# Mutating a minibinder against a Mudcatvirus tail assembly chaperone

The target, a tail assembly chaperone from an unclassified Mudcatvirus, possibly a single domain of it: MIAKEFKKFLLDERPIGYRYLQLTKALAIKTVKILPLMAITSVKKPNEKMMNKLDTFIKEGEAIIAEMDSLEPSRLAEKEAYQIRIEELKAARRAKKGK

The starting binder, 81 residues long: EKELDKEDEKDENFDMVLYALVKIFKTLVKIWRKIRSVDDDDDDDDDRKDRRKKFKELLDKMRKEAKVFLKMIEALEEELD

The two are predicted to dock like this:
Amino acid sequence: MIAKEFKKFLLDERPIGYRYLQLTKALAIKTVKILPLMAITSVKKPNEKMMNKLDTFIKEGEAIIAEMDSLEPSRLAEKEAYQIRIEELKAARRAKKGK
Amino acid sequence: EKELDKEDEKDENFDMVLYALVKIFKTLVKIWRKIRSVDDDDDDDDDRKDRRKKFKELLDKMRKEAKVFLKMIEALEEELD
């Protein structure tokens, strides 16, 4: 699978889903950066600089999740409409072949 | 026909990458809030040290899972802009 074709598919057919994917990527990057810092704080006492950095990263991740939550109903509706269209095309193909 | 099957496969691959990371991050938030609230008084209790050790083990596991998830997203998206 070529990523350019997948990106074009999302932009053409699932643009809300594409935004959702961009948000999940941003969240993954934050998660990978946060986890080693949190592991250090579970072993030794963090200073104020470390706590402020973690609080900032957590707030940024929470904002990403909030946007994802607001998009979820639209993403699911978009997915369902796409799936219905695909099933209709398959059914039409079957009926045509059977005649 | 094979074209329609390819469209279904793209949709299924997309859905696979959306599920795990929100759960991982929400668990991170819960753990962070516990860490902040527990350290307001430093009792040198063996039970408290055991809980911190368990949190570190959980965090290390979650880090491994987040790295796998990020690799999956990068494979689907590639290193495009």

The site is mostly helical. The binder's first helix runs from target Phe9, Tyr82 and Ile86, past the basic Arg14, Arg75 and Lys79, to a hydrophobic stretch that includes Leu27, Met38, Ile58 and Ile65. Its second helix lies along the target from Thr24 to Val43.

All structures and outcomes here are computed: a predicted interface score decides each comparison, and nothing is measured in an assay. Every mutation is in the binder. Each mutant is built on and compared with the template, the best design so far.

## Leucine 18 to tryptophan, valine 22 to tryptophan, arginine 36 to tyrosine, aspartate 60 to phenylalanine

This mutant ranks lower and is dropped. In the template's first helix, Leu18 rests against target Tyr20, Leu21, Thr24 and Arg75, Val22 meets target Met68, and Arg36 pairs with target Asp55. Asp60, on the second helix, only grazes target Ala39. Tryptophans one turn apart may crowd the interface, and tyrosine cannot keep the salt bridge, but the mutant has no reliable pose to confirm either idea.

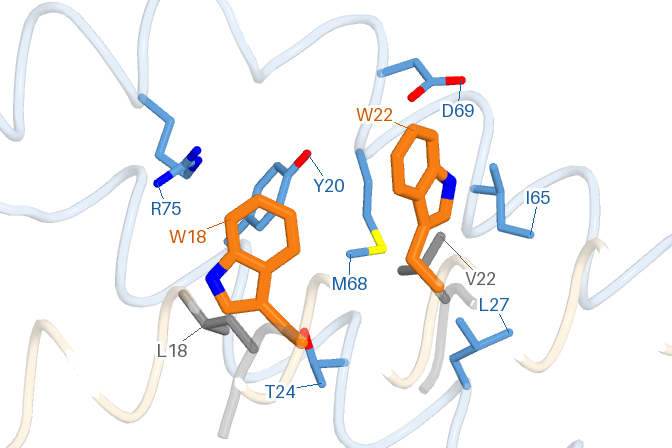
Leucine 18 and valine 22 to tryptophan near target Tyr20, Thr24 and Met68, with old side chains gray, new ones orange and target residues blue. The close-ups each come from a single predicted structure, whose polar contacts are dashed; the text follows the consensus of the predictions, so the two can differ.

## Aspartate 11 to leucine, phenylalanine 14 to asparagine

Predicted affinity rises, and this mutant becomes the template. Asp11 has a salt bridge with target Arg14 and a hydrogen bond to Gln83, whereas Leu11 packs against target Leu10 and Arg14. One turn along, Phe14 spans target Phe6, Leu10, Arg14, Gly17 and Leu21, while Asn14 keeps only Leu21. Leucine may take over some of the hydrophobic surface the ring vacates, though the two effects cannot be separated.

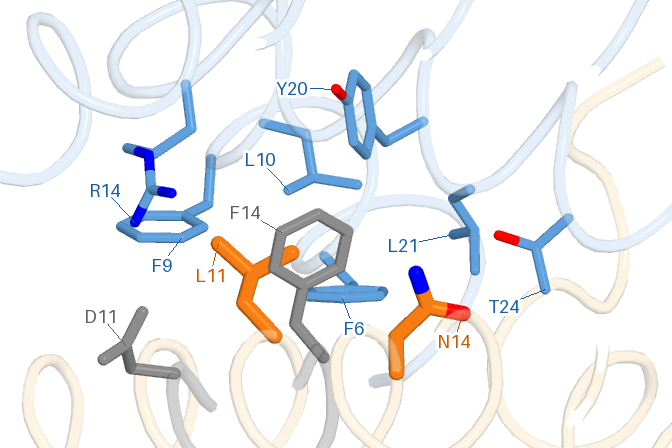
Aspartate 11 to leucine and phenylalanine 14 to asparagine near target Leu10, Arg14 and Leu21, with the old binder laid onto the new pose.

## Phenylalanine 25 to leucine, arginine 33 to glutamine, aspartate 39 to glycine, glutamate 78 to methionine

The mutant is expected to be a much weaker binder, and its position on the target is uncertain. The template's Phe25, midway along the first helix, sits among target Leu27, Ile34, Ile58, Gly61 and Ile65, a pocket leucine may underfill. Glutamine also removes the charge that pairs Arg33 with target Glu62. Asp39 and Glu78 have little or no target contact to lose.

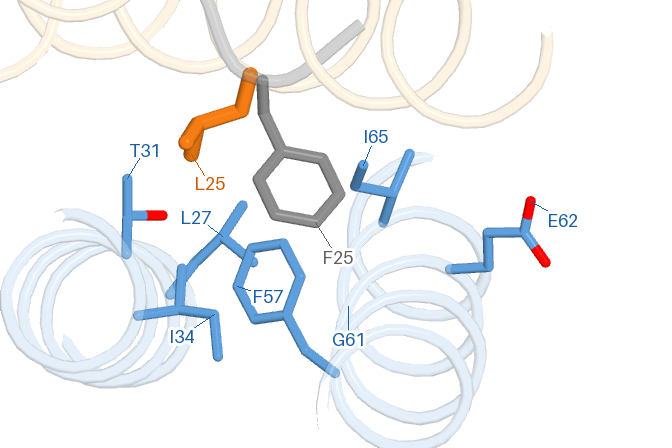
Phenylalanine 25 to leucine, with target Leu27, Ile34, Gly61 and Ile65.

## Valine 22 to leucine, valine 29 to serine

The ranking is essentially unchanged, so the template stays. Leu22 touches target Ile65 just as valine does. Ser29 exchanges valine's packing against target Ile58 for a hydrogen bond to Glu62. These positions flank Phe25 and appear to tolerate modest changes.

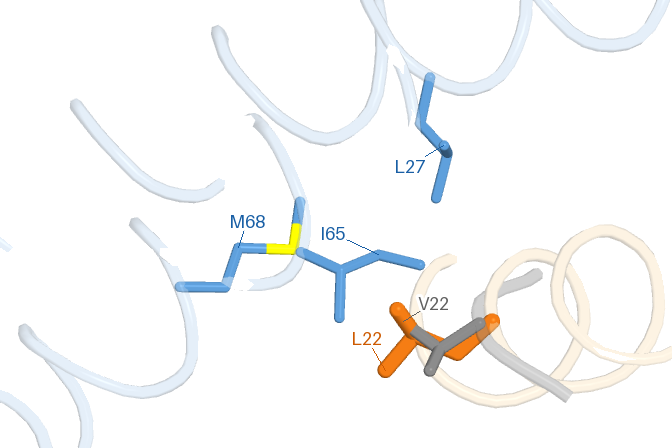
Valine 22 to leucine beside target Leu27, Ile65 and Met68.

## Glutamate 1 to lysine, valine 29 to tyrosine, lysine 53 to leucine, alanine 66 to tyrosine

This combination is inferior by the score and yields no dependable pose. In the template, the terminal Glu1 pairs with target Arg93, which lysine would tend to repel. Val29 and Ala66 lie against target Ile58 and Thr31, respectively, where tyrosines may not fit. Lys53 has no steady partner on the target.

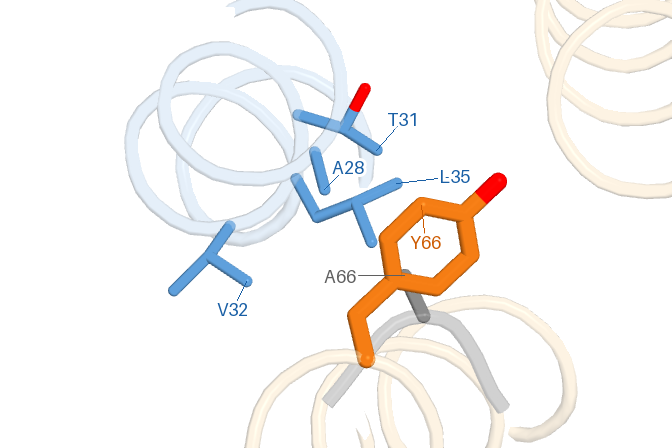
Alanine 66 to tyrosine near target Ala28, Thr31, Val32 and Leu35.

## Arginine 63 to glutamate, isoleucine 73 to valine

Predicted affinity rises sharply, and both second-helix mutations are carried forward. Glu63 lies against target Leu35 and Pro36, as arginine does. Val73 keeps target Lys25 but loses Thr24, while on the other helix Leu28 gains target Ile34 and Ile58. Negative charge may suit this lysine-rich target, or the smaller valine may let the helices settle, but the contacts do not explain so large a gain.

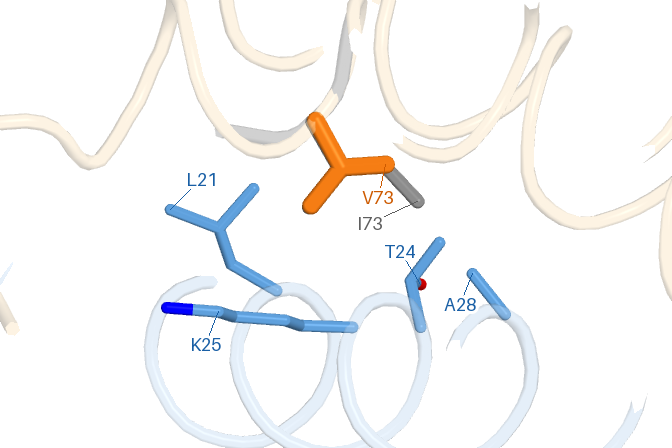
Isoleucine 73 to valine near target Leu21, Thr24, Lys25 and Ala28.

## Glutamate 1 to leucine, lysine 10 to arginine, phenylalanine 25 to glutamine, lysine 56 to leucine

The mutant ranks far lower, and the model cannot place it with confidence. The template's Glu1, Lys10 and Lys56 touch target Arg93, Phe6 and Val43, respectively. Phe25 is much more extensively engaged, so a polar amide in its hydrophobic pocket is the likeliest, though unproven, cause.

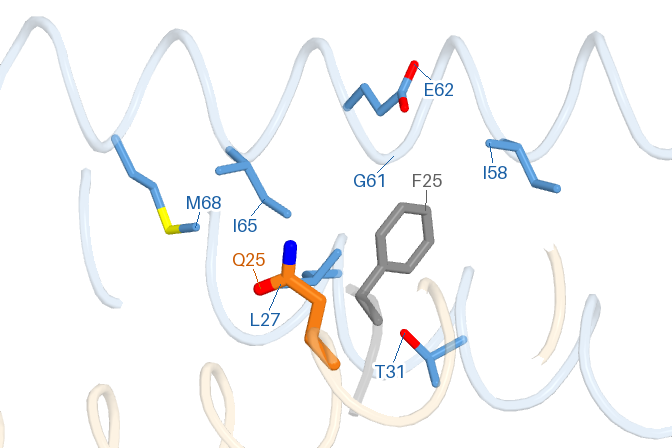
Phenylalanine 25 to glutamine among target Leu27, Ile58 and Ile65, with the mutant laid onto the earlier design's pose.

## Arginine 52 to methionine, glutamate 79 to glycine

This mutant is expected to be a stronger binder and replaces the template. Met52, on the second helix, keeps arginine's contact with target Ser42. Gly79, in the tail, gives up a marginal contact with target Met1 and Ala3. Removing a positive charge near target Lys44 may help, but no new contact accounts for the improvement.

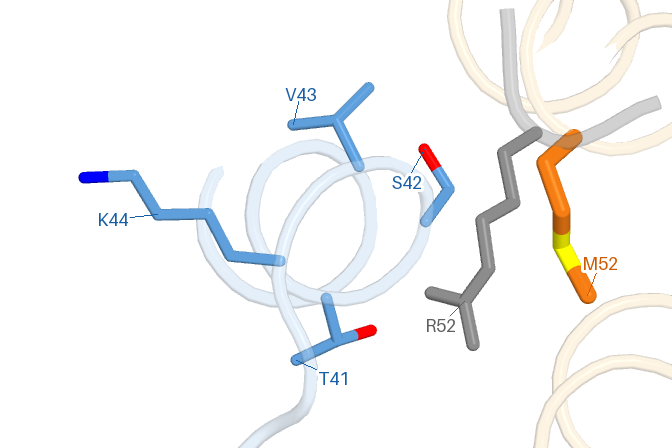
Arginine 52 to methionine near target Ser42, Val43 and Lys44.

## Isoleucine 35 to asparagine, lysine 67 to glycine

Predicted affinity falls steeply. Ile35, late in the first helix, rests on target Ser42, and Lys67, on the second, rests on target Val32. Neither replacement holds a steady contact, and Leu28 loses target Ile34 and Ile58. Lost packing may be responsible, as may glycine's tendency to destabilize a helix.

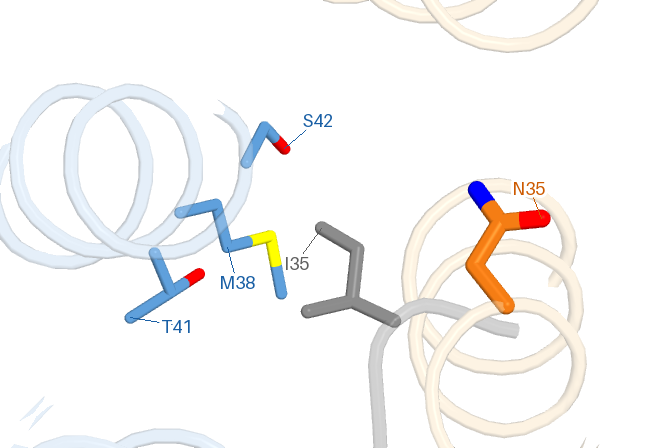
Isoleucine 35 to asparagine beside target Met38, Thr41 and Ser42.

## Aspartate 8 to glutamate, aspartate 40 to glutamate

The mutant ranks level with the template and is not kept. Glu8 preserves the salt bridge with target Arg14 and the contact with Tyr82, but loses Phe9. In the loop between the helices, Glu40 gives up aspartate's salt bridge with target Lys45, which suggests that this pairing contributes little.

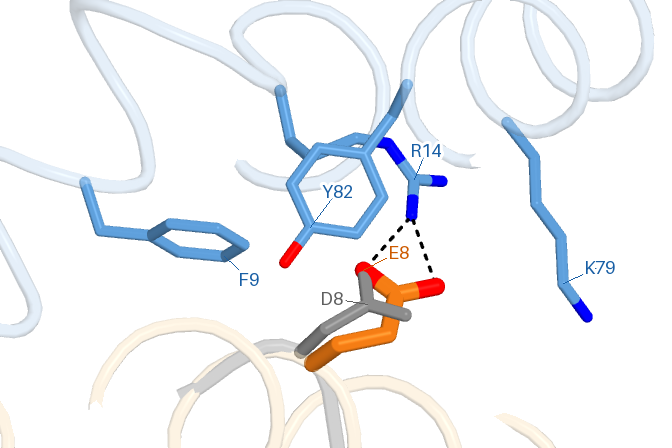
Aspartate 8 to glutamate near target Phe9, Arg14 and Tyr82.

## Glutamate 3 to isoleucine, aspartate 8 to glutamine, leucine 28 to alanine, tryptophan 32 to asparagine

The mutant is superior by the score and becomes the template. Glu3 has no steady contact, whereas Ile3 packs against target Ile86, Leu89, Lys90 and Arg93. Gln8 turns the salt bridge with target Arg14 into a hydrogen bond.

Further along the helix, contacts shrink. Ala28 keeps target Met38 but loses Ile34, Leu35 and Ile58. Asn32 also keeps only Met38, giving up tryptophan's packing on Thr41, Met51, Leu54 and Ile58 and its hydrogen bond to Asp55. The new hydrophobic contact at position 3 may outweigh these losses, or the bulky residues may contribute less than their contacts suggest.

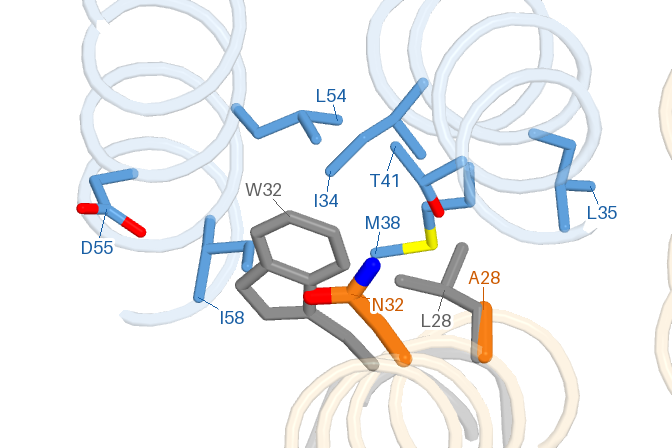
Tryptophan 32 to asparagine and leucine 28 to alanine near target Ile34, Met38, Leu54 and Ile58.

## Leucine 4 to glutamate, glutamate 7 to valine, isoleucine 31 to leucine, valine 38 to alanine

Predicted affinity rises, and all four mutations are carried forward. Glu4 keeps leucine's contact with target Phe9 and the backbone hydrogen bond to Tyr82, adding packing on Ile86 and Leu89 and a salt bridge with Arg93. Val7 adds target Leu10 and Tyr82 to glutamate's Phe6 and Phe9, and Ile3 shifts onto target Met1, Phe6 and Phe9.

Positions 31 and 38 have no steady contact before or after. The gain therefore probably comes from the start of the helix, where nonpolar residues now face aromatic rings and an acid faces arginine.

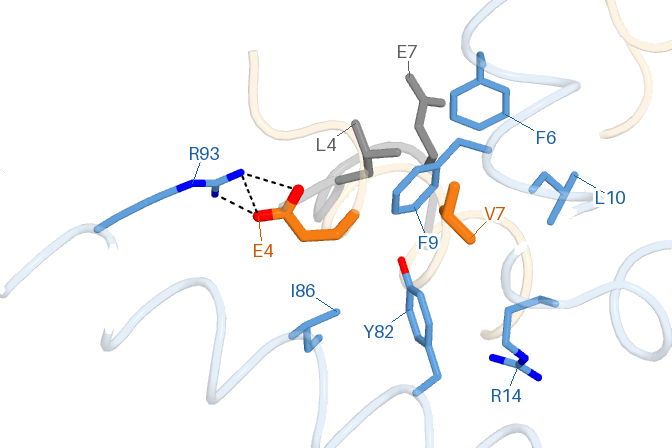
Glutamate 7 to valine and leucine 4 to glutamate near target Phe6, Phe9, Tyr82 and Arg93.

## Isoleucine 3 to arginine, phenylalanine 25 to isoleucine

This pair ranks far below the template, with no trustworthy pose. Arginine brings a charge to a position facing target Met1, Phe6 and Phe9. Isoleucine remains hydrophobic, but its shorter, branched side chain may not fill the space between target Leu27 and Ile65 as the flat ring does. Either mutation could explain the loss.

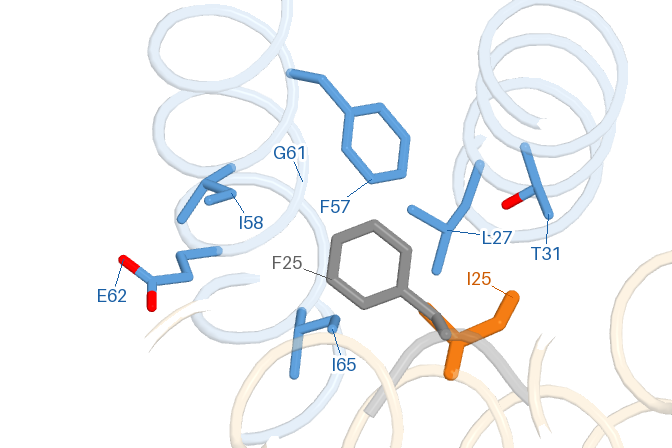
Phenylalanine 25 to isoleucine among target Leu27, Ile58, Gly61 and Ile65.

## Asparagine 32 to arginine, glutamate 77 to methionine

Predicted affinity holds steady, and the template stays. Arg32 extends beyond target Met38 to Leu54 and Ile58 and forms a salt bridge with Asp55. At the end of the second helix, Met77 moves from target Lys25 to Leu21 and Gln22. Meanwhile Arg36 loses target Met51 and Lys26 loses target Ile65, so gains and losses may cancel.

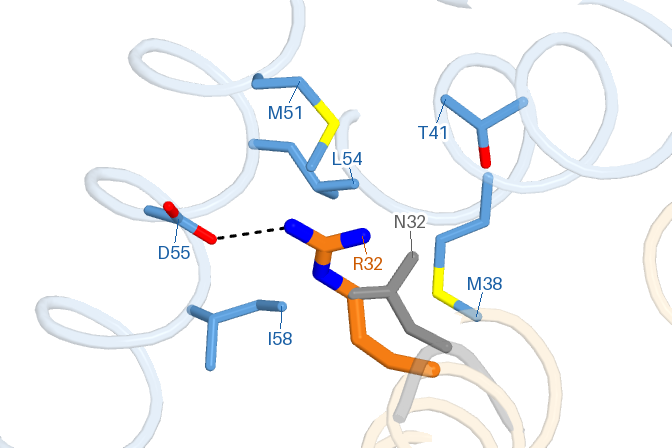
Asparagine 32 to arginine near target Met38, Leu54, Asp55 and Ile58.

## Isoleucine 3 to threonine, asparagine 32 to valine, arginine 36 to serine, glutamate 77 to lysine

A much weaker binder is expected from this set. Val32 adds packing on target Leu54 and Ile58, but Thr3 loses target Met1 and Phe6, keeping only Phe9. Ser36 loses the salt bridge with target Asp55 and hardly reaches Met51. Lys77 no longer contacts target Lys25, perhaps through charge repulsion. The damage may be spread over several sites.

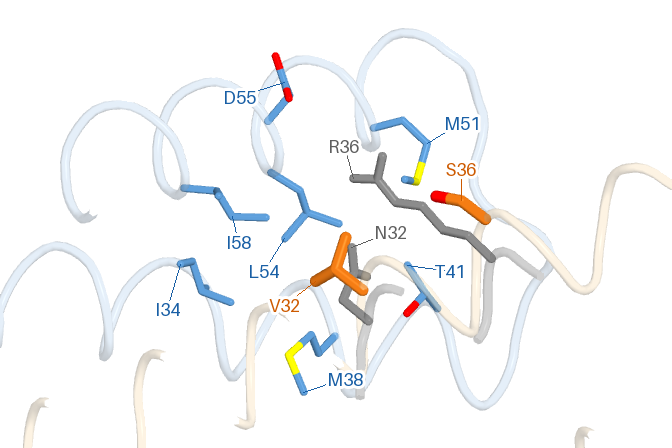
Asparagine 32 to valine and arginine 36 to serine near target Met38, Met51, Asp55 and Ile58.

## Isoleucine 35 to lysine, alanine 66 to histidine

The mutant is far inferior by the score. Lys35 still touches target Ser42 and replaces packing on Thr41 with a hydrogen bond. Ala66 only brushes target Thr31, Val32 and Leu35, whereas His66 presses on them and on Ala28, hydrogen bonding to that residue's backbone. The binder's Ile24, Ala28 and Lys67 each lose a contact with this same target stretch, so histidine may wedge the surfaces apart. Position 35 may also need a nonpolar residue.

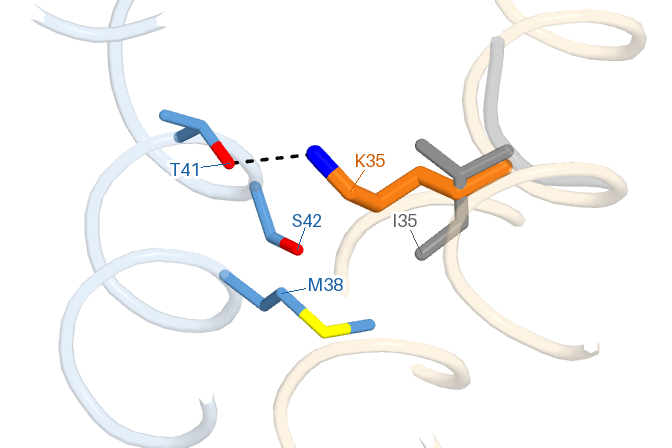
Isoleucine 35 to lysine beside target Met38, Thr41 and Ser42.

## Leucine 18 to alanine, lysine 56 to leucine

The ranking stays about the same, and neither mutation is kept. Ala18 retains target Tyr20 and Thr24 but loses Met68, which the binder's Val22 picks up. Leu56 adds target Ala39 to the existing contact with Val43. Position 18 seems able to shrink, perhaps because its neighbor compensates.

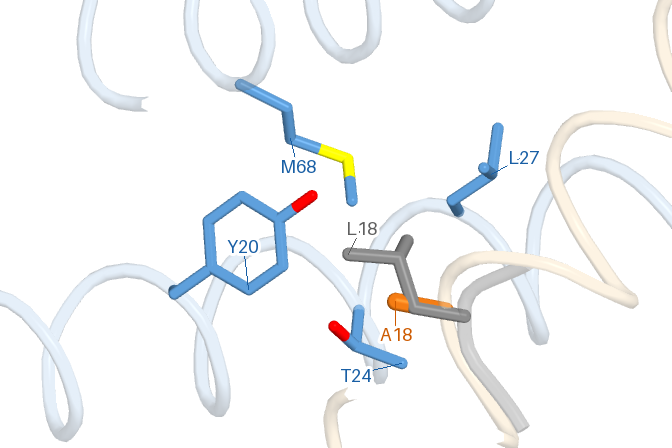
Leucine 18 to alanine near target Tyr20, Thr24 and Met68.

## Isoleucine 3 to tyrosine, glutamine 8 to methionine, leucine 11 to tryptophan, methionine 62 to tryptophan

Predicted affinity falls a long way. Tyr3 leaves target Met1, Phe6 and Phe9 for Glu5. Trp11 loses target Leu10, Gly17 and Leu21, lying instead against Arg14 and Lys79. Met8 packs on target Lys79, Tyr82 and Gln83, where glutamine makes little contact, and Trp62 simply keeps target Leu35. Glu4 also loses its backbone hydrogen bond to target Tyr82, suggesting that the larger residues unseat the start of the helix.

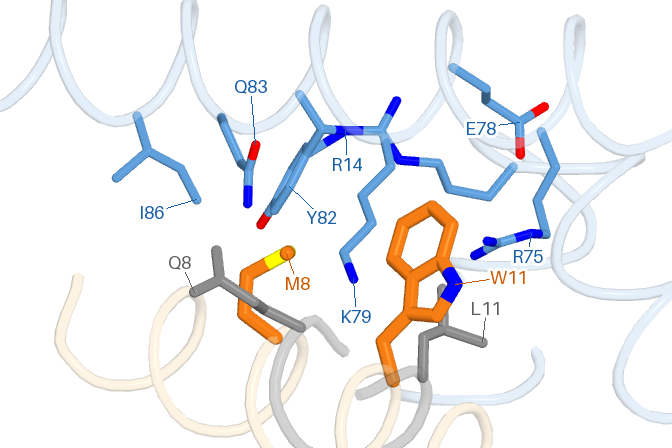
Leucine 11 to tryptophan and glutamine 8 to methionine near target Arg14, Lys79, Tyr82 and Gln83.

## Leucine 11 to glycine, asparagine 14 to leucine, valine 22 to threonine, glutamate 63 to glutamine

This mutant ranks much lower. Gly11 loses all of leucine's packing, and Ile3 comes away from target Met1, Phe6 and Phe9. Leu14 gains target Tyr20 but cannot make the hydrogen bond that Asn14 has with target Thr24. Thr22 keeps target Ile65, and Gln63 keeps target Leu35 and Pro36 while adding a hydrogen bond to the Val32 backbone. A gap and a looser helix at position 11 are a plausible cause, though not an isolated one.

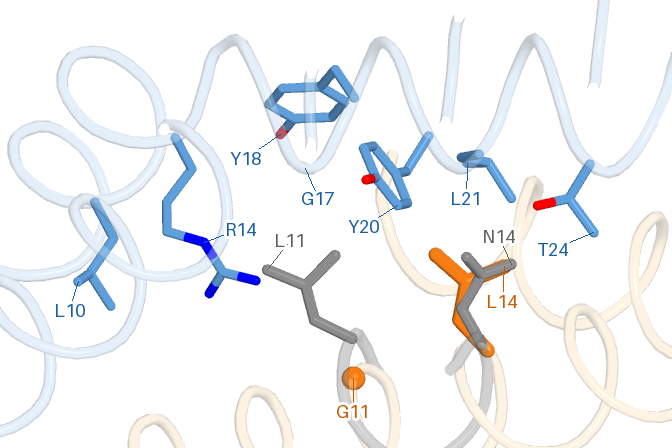
Asparagine 14 to leucine and leucine 11 to glycine near target Leu10, Arg14, Leu21 and Thr24.

## The final design

The best design overall is the template established by the mutations at positions 4, 7, 31 and 38: EKIEDKVQEKLENNDMVLYALVKIFKTAVKLNRKIRSADDDDDDDDDRKDRMKKFKELLDKMEKEAKVFLKMVEALEEGLD

It also carries Ile3, Gln8, Leu11, Asn14, Ala28, Asn32, Met52, Glu63, Val73 and Gly79. It ranks far above the starting binder, and its interface is predicted with confidence.

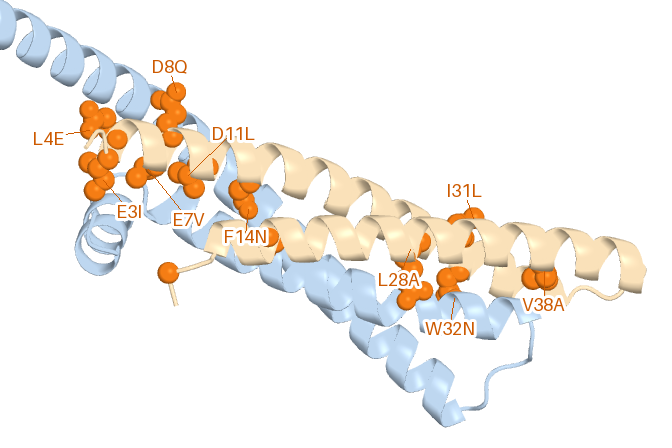
The final complex, with the target pale blue, the binder pale orange and side chains that differ from the start as orange spheres.

## What the predictions favor against this target

Because every mutant combines mutations, preferences at single positions are inferences. The predictions favor aliphatic residues at binder positions 3, 7 and 11, covering target Phe6, Phe9, Leu10 and Leu21. They also favor phenylalanine at 25, in the pocket formed by target Leu27, Ile34, Ile58 and Ile65, and isoleucine at 35, against target Thr41 and Ser42. Every mutant that replaces Ile3, Leu11, Phe25 or Ile35 ranks far lower.

Around this core, the favored design matches charges: Glu4 with target Arg93, Asp5 with Lys90, Asp15 with Arg75 and Lys79, and Arg36 with Asp55. Asn14 supplies a hydrogen bond to target Thr24. On the second helix, Glu63 and Val73 together bring a large predicted gain.

Positions 18, 22, 29 and 32 accept some variation. The predictions argue against tryptophan at 11, 18 or 22, bulk at 66, and glycine at helical contact positions such as 11 and 67. Extra contacts alone are a poor guide, since a mutant with His66 adds them and ranks far lower, while one with Ala28 and Asn32 sheds them and ranks higher.